# Sequence changes in a minibinder against 2-deoxy-D-gluconate 3-dehydrogenase

The target was the bacterial enzyme 2-deoxy-D-gluconate 3-dehydrogenase. Its site comprised a β-strand, a largely hydrophobic helical surface and the neighbouring loops.

Target sequence: MINLSSALGIVGTPNRTPYTASKGAVTQLTRSLCSELAGTGITINAICPGPFLTPMNEEIANTEDGMKFIVGATALKRWGELNEIQGAAIFLASDASSYVTGSMLSVDGGWTAT

Starting binder, 66 residues: MSIELEMIKFEHNFILDIEIHDDDGGVFPFIFVFRAHNREFSEEEAEEIMEKIAEKYIELLEEALQ

Folding the sequences together gives this model.
């Protein structure tokens, strides 16, 4: 089991503009590291979690503002559950992903697709 | 804006959790997964990758968020 930080998902109901800038920078770093690691047998990918039902989000998720945010912002119209990110981590941390490198995998219920 | 890093190393994986804290209180986590296929990560490799991320990542994020 991979135990990641307690802030696995986006905290609160933030605007997408500062997130998009941050993701752009992470994308460039991921691609640069992929190139630097070429030929080493190491793959590098990034998981971009969206809004997940974490302890930090639990209170706001039950408010009217939180419900309006999640229904309006995600295609799945719900907060992710923490066990729904573990599969992506397991896949990228295994030999099943041996041809996957330099990629950004959004696990966000369609948040950034809209 | 601030950037927090947390690293977990396993025999074949190096996982780095990065949190970007926006001035308006937004927190945007990203999870880097490094997988060494058909071999193990050395401690020195993990440290070198971490140093590159700390040097390049902060600079790239600051430029992207200006």
């Amino acid at each position: 089991m991979i135990n990641l930080s307690s802030a696995l998902g986006i905290v609160g109901t933030p605007n997408r503009t500062p997130y998009t800038a941050s993701k752009g920078a992470v994308t460039q770093l991921t691609r640069s590291l992929c190139s630097e690691l070429a030929g080493t047998g190491i793959t590098i990918n990034a998981i971009c979690p969206g809004p997940f039902l974490t302890p930090m989000n639990e209170e706001i998720a039950n408010t009217e503002d939180g419900m309006k945010f999640i229904v309006g912002a995600t295609a799945l119209k719900r907060w992710g559950e923490l066990n729904e990110i573990q599969g992506a981590a397991i896949f990228l941390a295994s030999d099943a992903s041996s041809y996957v490198t330099g990629s950004m995998l959004s696990v966000d219920g369609g948040w950034t697709a809209t | 804006m601030s950037i927090e890093l947390e690293m977990i190393k396993f025999e074949h994986n190096f996982i780095l959790d990065i949190e970007i804290h926006d001035d308006d209180g937004g927190v945007f986590p990203f999870i880097f997964v490094f997988r060494a296929h058909n071999r193990e990560f050395s401690e020195e490799e993990a440290e070198e990758i971490m140093e590159k991320i700390a040097e390049k990542y902060i600079e790239l994020l600051e430029e992207a968020l200006q």

Structures and outcomes were computed rather than measured, each change being judged by how a model rated the predicted interface. Every round began from the best design so far, called the reference.

## Round 1: Gly26Asn + Ala36Val

Gly26Asn + Ala36Val ranked higher than the start and became the reference. Both positions, on the binder's third strand, had only grazed the target. Asn26 now hydrogen-bonded to the backbone of target Val11 and Gly12, while Val36 added hydrophobic contact with target Ile42. Either could explain the gain.

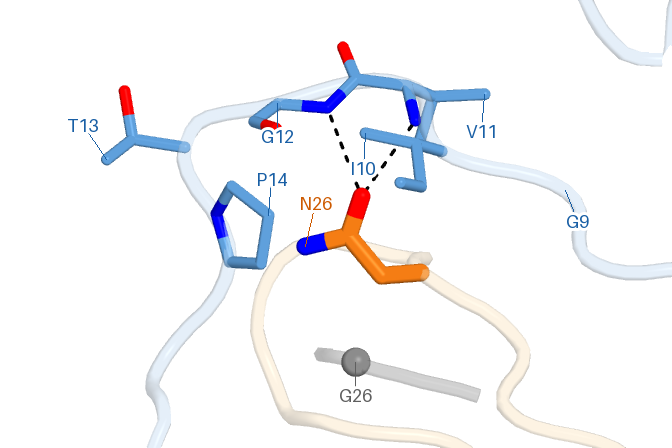
Gly26Asn beside target Val11, Gly12 and Pro14, with the old residue gray, the new one orange and the target's residues blue. Each close-up shows one of several predicted models, with close polar atoms joined by dashes; the description keeps to bonds found in a majority of the models.

## Round 2: Leu60Tyr

The predicted effect of Leu60Tyr was negative, and leucine was kept. From the binder's helix, both side chains met target Ala25, Gln28 and Leu29, so local contacts did not explain the decline. Elsewhere, hydrogen bonds to target Ser6 disappeared.

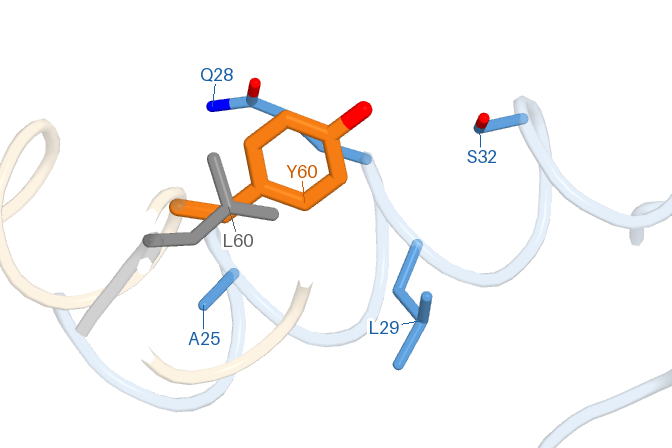
Leu60Tyr beside target Ala25, Gln28 and Leu29.

## Round 3: Gly25Val + Lys56His

Gly25Val + Lys56His ranked lower and was discarded. On the binder's strand, Val25 gained contact with target Val11, but neighbouring Asn26 lost its hydrogen bond there. In the helix, the shorter histidine largely gave up lysine's contact with target Leu29. Either loss may have mattered.

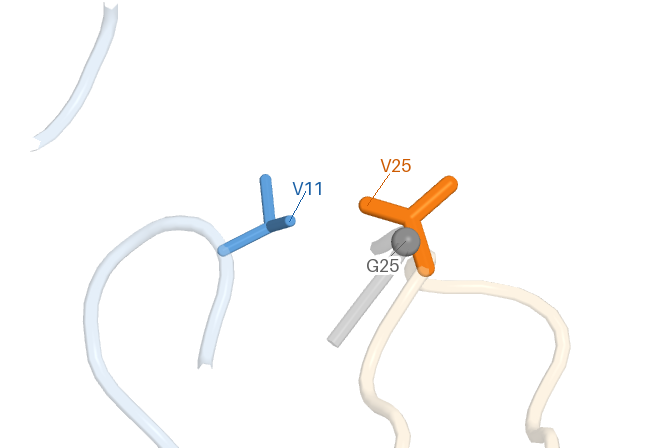
Gly25Val beside target Val11.

## Round 4: Pro29Trp

Pro29Trp left the ranking about level and was not adopted. Proline, on the third strand, had touched target Ser6, Ala7 and Leu8. The larger indole kept Leu8 and reached target Leu4, Pro49 and Ile85, but losses elsewhere may have offset these hydrophobic gains.

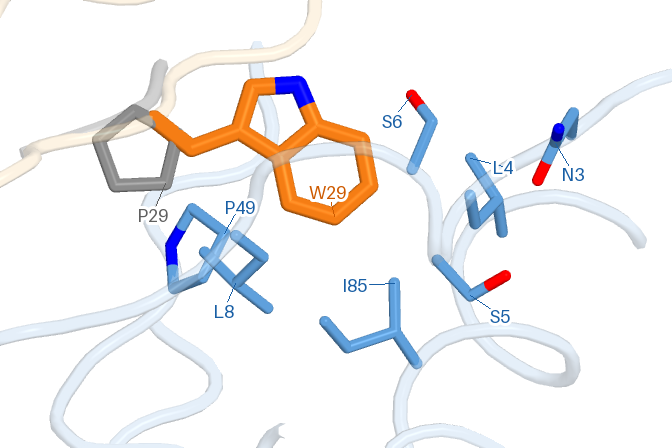
Pro29Trp among target Leu4, Leu8, Pro49 and Ile85.

## Round 5: Val33Ala + Arg35Leu

Val33Ala + Arg35Leu had a strongly negative predicted effect, so the reference stood. Both positions still paired with the target strand, but Ala33 no longer reached target Ala93. Leucine forfeited arginine's salt bridge to target Asp95 and its hydrogen bonds to the Ala93 and Ser94 backbone. These polar losses were a plausible cause, though neither change was tested alone.

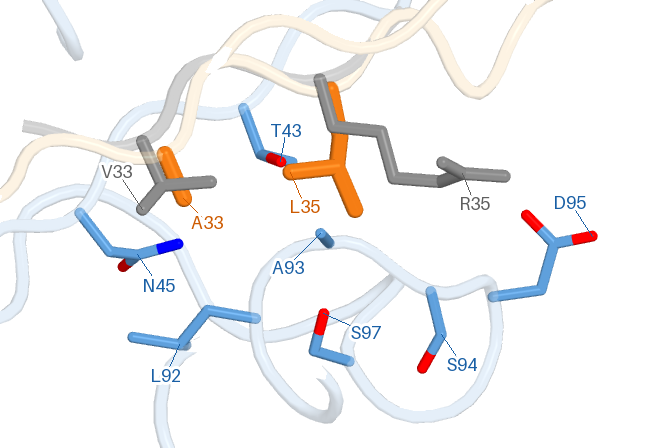
Val33Ala + Arg35Leu near target Leu92, Ala93, Ser94 and Asp95.

## Round 6: Val27His

With Val27His the design ranked lower, and valine stayed. This strand position kept its backbone hydrogen bond to target Gly9 but lost contact with target Met56, suggesting that nonpolar valine suited the methionine better.

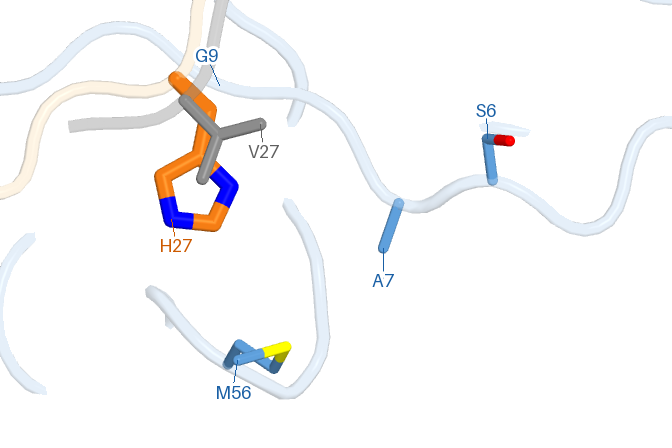
Val27His near target Gly9 and Met56.

## Round 7: Leu61Phe

Leu61Phe was roughly neutral and was not carried forward. Near the end of the binder's helix, the ring retained leucine's contacts with target Ala21 and Ser22 and added Pro18. The extra bulk appeared to be tolerated without benefit.

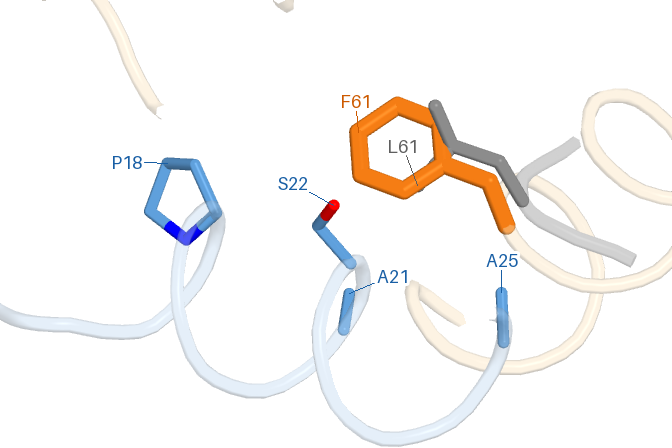
Leu61Phe beside target Pro18, Ala21 and Ser22.

## Round 8: Phe34Lys

Phe34Lys ranked far lower and was rejected. Phenylalanine, on the third strand, had rested against target Ile42 and Ile44. The variant could not be placed reliably, so its contacts were unknown, but a charged side chain probably suited this hydrophobic patch poorly.

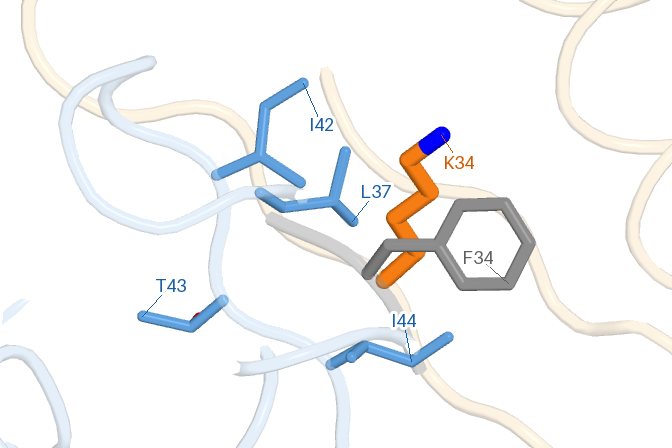
The site of Phe34Lys, with target Leu37, Ile42 and Ile44.

## Round 9: Gly25Trp + Arg35Leu

For Gly25Trp + Arg35Leu the predicted effect was strongly negative, leaving the reference unchanged. No dependable binding arrangement emerged. Removing the arginine that had paired with target Asp95 again coincided with a large decline, although a bulky tryptophan replacing glycine could also have contributed.

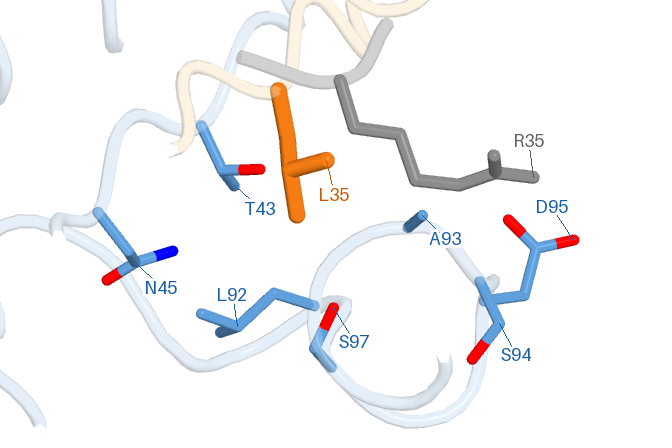
Arg35Leu, with the variant laid onto the earlier design's pose, near target Ala93, Ser94 and Asp95.

## Round 10: Tyr57Leu

Tyr57Leu ranked higher and was carried forward. This helix position lost its hydrogen bond to target Ser22 but kept contact with Ala25, Val26 and Leu29. Binder Ile49 and Leu61 newly reached target Leu37 and Ala25, respectively, suggesting that the smaller, aliphatic residue let the helices fit together better.

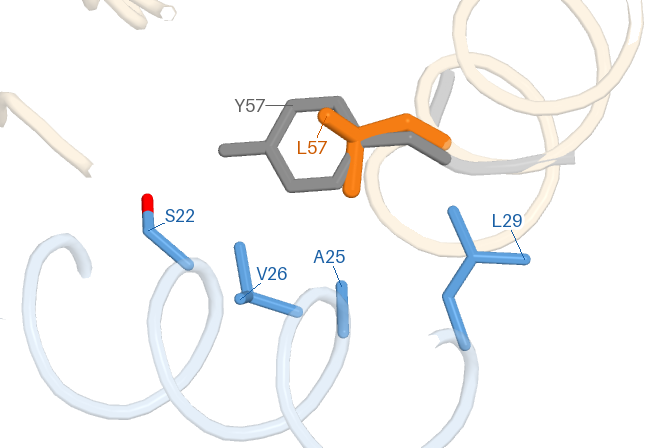
Tyr57Leu facing target Ser22, Ala25, Val26 and Leu29.

## Round 11: Phe30His + Asn38Asp

Phe30His + Asn38Asp ranked far lower and was set aside. On the third strand, histidine kept most of phenylalanine's contacts and hydrogen-bonded to target Ser22, but lost Lys23. Binder loop position 38 made no consistent contact before or after. A polar ring beside target Val26 and Cys48 may have been costly, as may the loop's new charge.

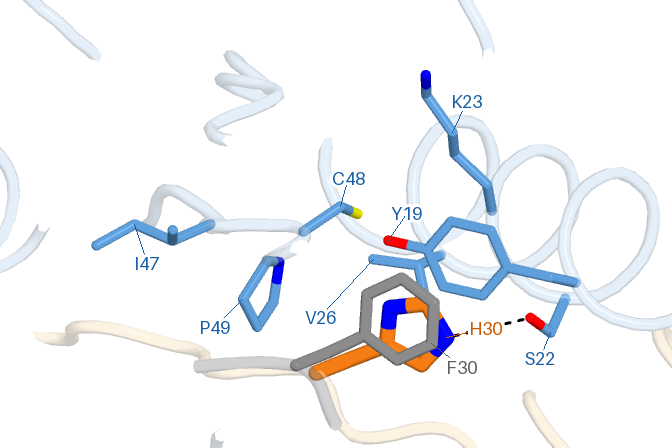
Phe30His among target Ser22, Lys23, Val26 and Cys48.

## Round 12: Phe30Tyr

The predicted effect of Phe30Tyr was positive, giving a new reference. Tyrosine preserved the ring's contacts with target Tyr19, Ser22, Lys23, Val26 and Cys48, and added hydrogen bonds to Ser22 and the Lys23 backbone. Histidine had also bonded to Ser22, so the advantage probably lay in adding polar contacts while retaining a large hydrophobic ring.

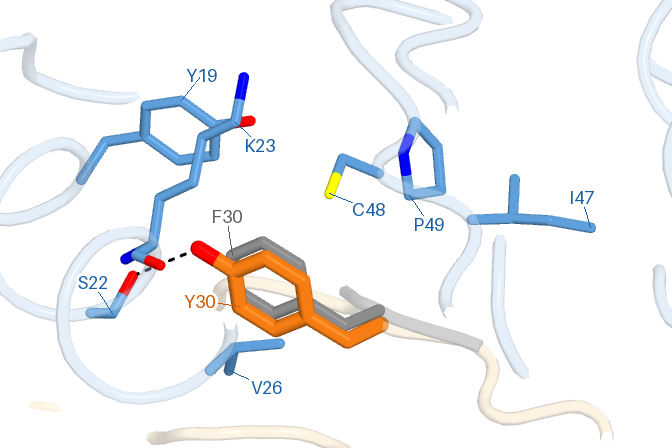
Phe30Tyr among target Tyr19, Ser22, Lys23, Val26 and Cys48.

## Round 13: Phe28Ile

Phe28Ile made little difference to the ranking, and phenylalanine remained. Both residues contacted target Pro18 and Tyr19, suggesting that this strand position did not require an aromatic ring.

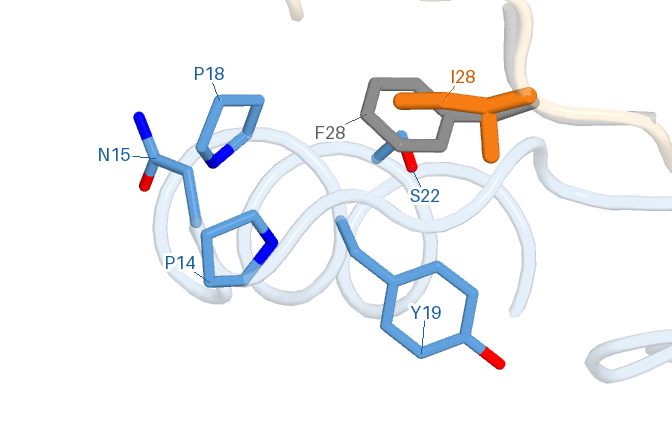
Phe28Ile beside target Pro18 and Tyr19.

## Round 14: Asn13Ala + Ile15Leu

Asn13Ala + Ile15Leu ranked about level with the reference and was not retained. On the binder's second strand, Ala13 still touched target Ala93 without asparagine's hydrogen bond, while Leu15 loosened the contact with target Ile2. New contacts elsewhere, with target Pro18 and Ser22, may have compensated.

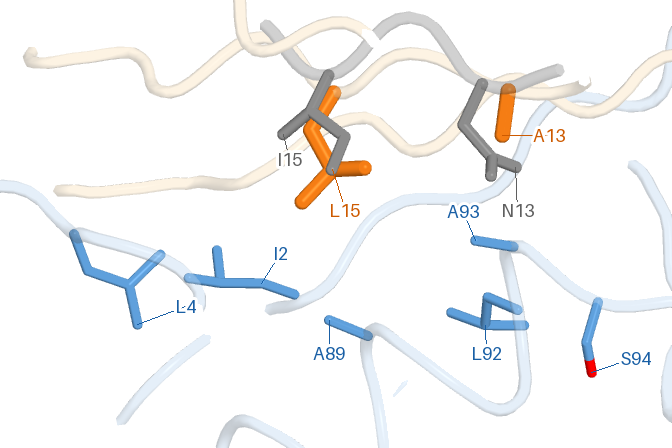
Asn13Ala + Ile15Leu near target Ile2, Ala89 and Ala93.

## Round 15: Asn13Asp + Leu61Tyr

Asn13Asp + Leu61Tyr had a negative predicted effect and was dropped. Aspartate lost the hydrogen bond to the backbone of target Ala93 and placed a charge beside it. Tyr61 met target Ala21 and Ser22 instead of Ala25 and Leu29. Since phenylalanine had earlier been tolerated there, ring size alone seemed an unlikely cause.

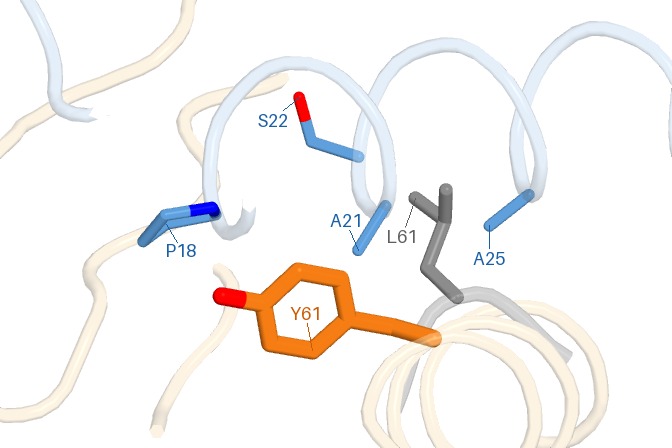
Leu61Tyr, with the old binder laid onto the new pose, near target Ala21, Ser22 and Ala25.

## Round 16: Phe10Leu + Asn13Ala

Phe10Leu + Asn13Ala ranked higher and replaced the reference. In a binder loop, Leu10 only brushed target Ile2, against which phenylalanine had rested, and Ala13 again lacked the hydrogen bond to target Ala93. Contacts with target Pro18 and Ser22 appeared elsewhere, but had also done so in the neutral round 14. The contacts therefore left this gain unexplained.

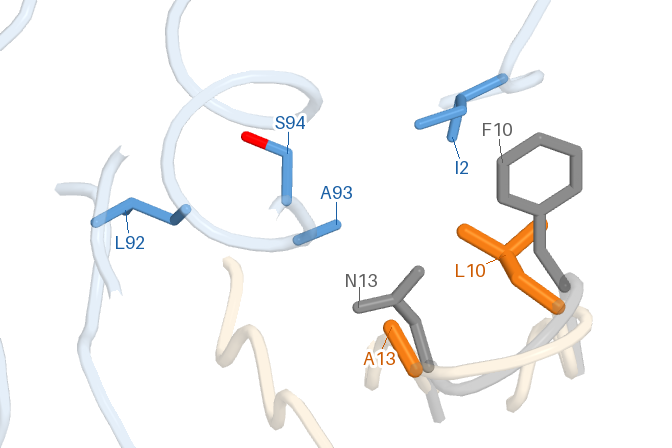
Phe10Leu + Asn13Ala near target Ile2 and Ala93.

## Round 17: Ile53Trp

Ile53Trp ranked lower, so isoleucine was kept. From the binder's helix it had contacted target Leu29 and Leu33, whereas tryptophan met Leu33 and Glu36. Some distant contacts with target Pro18 and Ser22 also vanished, suggesting that the bulky ring shifted the binder.

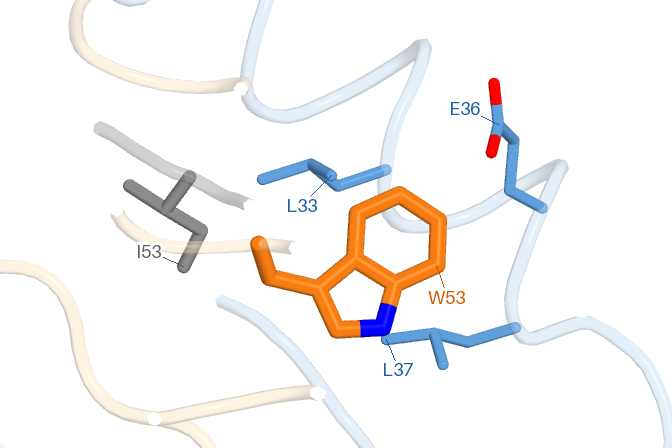
Ile53Trp, with the old binder laid onto the new pose, beside target Leu33, Glu36 and Leu37.

## Phe10Leu + Asn13Ala + Gly26Asn + Phe30Tyr + Ala36Val + Tyr57Leu

The best design, reached in round 16, ranked far higher than the start, and its interface was predicted with confidence.

Final sequence: MSIELEMIKLEHAFILDIEIHDDDGNVFPYIFVFRVHNREFSEEEAEEIMEKIAEKLIELLEEALQ

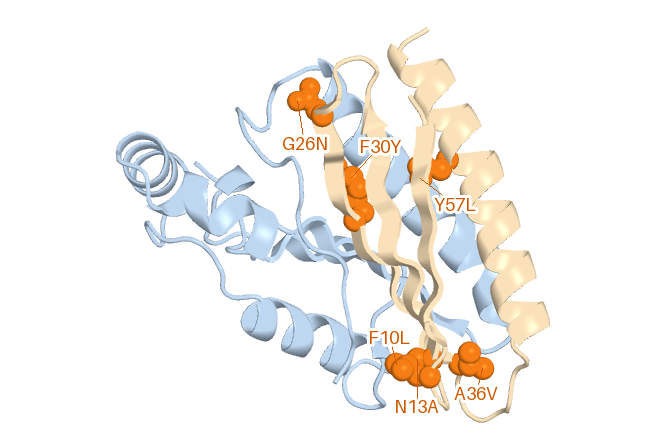
The final complex, with the target pale blue, the binder pale orange and side chains that differ from the start as orange spheres.

Overall, the predictions favored a binder strand whose Ile31, Val33 and Arg35 paired through their backbones with target Ile47, Asn45 and Thr43. Along this strand they favored tyrosine at 30 for combined ring contact and hydrogen bonding, hydrophobic residues at 31 to 34, and arginine at 35 opposite target Asp95. On the binder's helix, moderately sized aliphatic residues at 53, 57 and 60 suited the surface around target Leu29. The binder's Asn26 with Val36, and Leu10 with Ala13, were supported only as pairs.

The predictions disfavored lysine at binder position 34, histidine at 27, and large aromatics at 53, 57 and 60. With less certainty, because other changes accompanied them, they also argued against histidine at 30 and the loss of Arg35. Larger rings at 29 and 61 reached more of the target without any clear predicted benefit.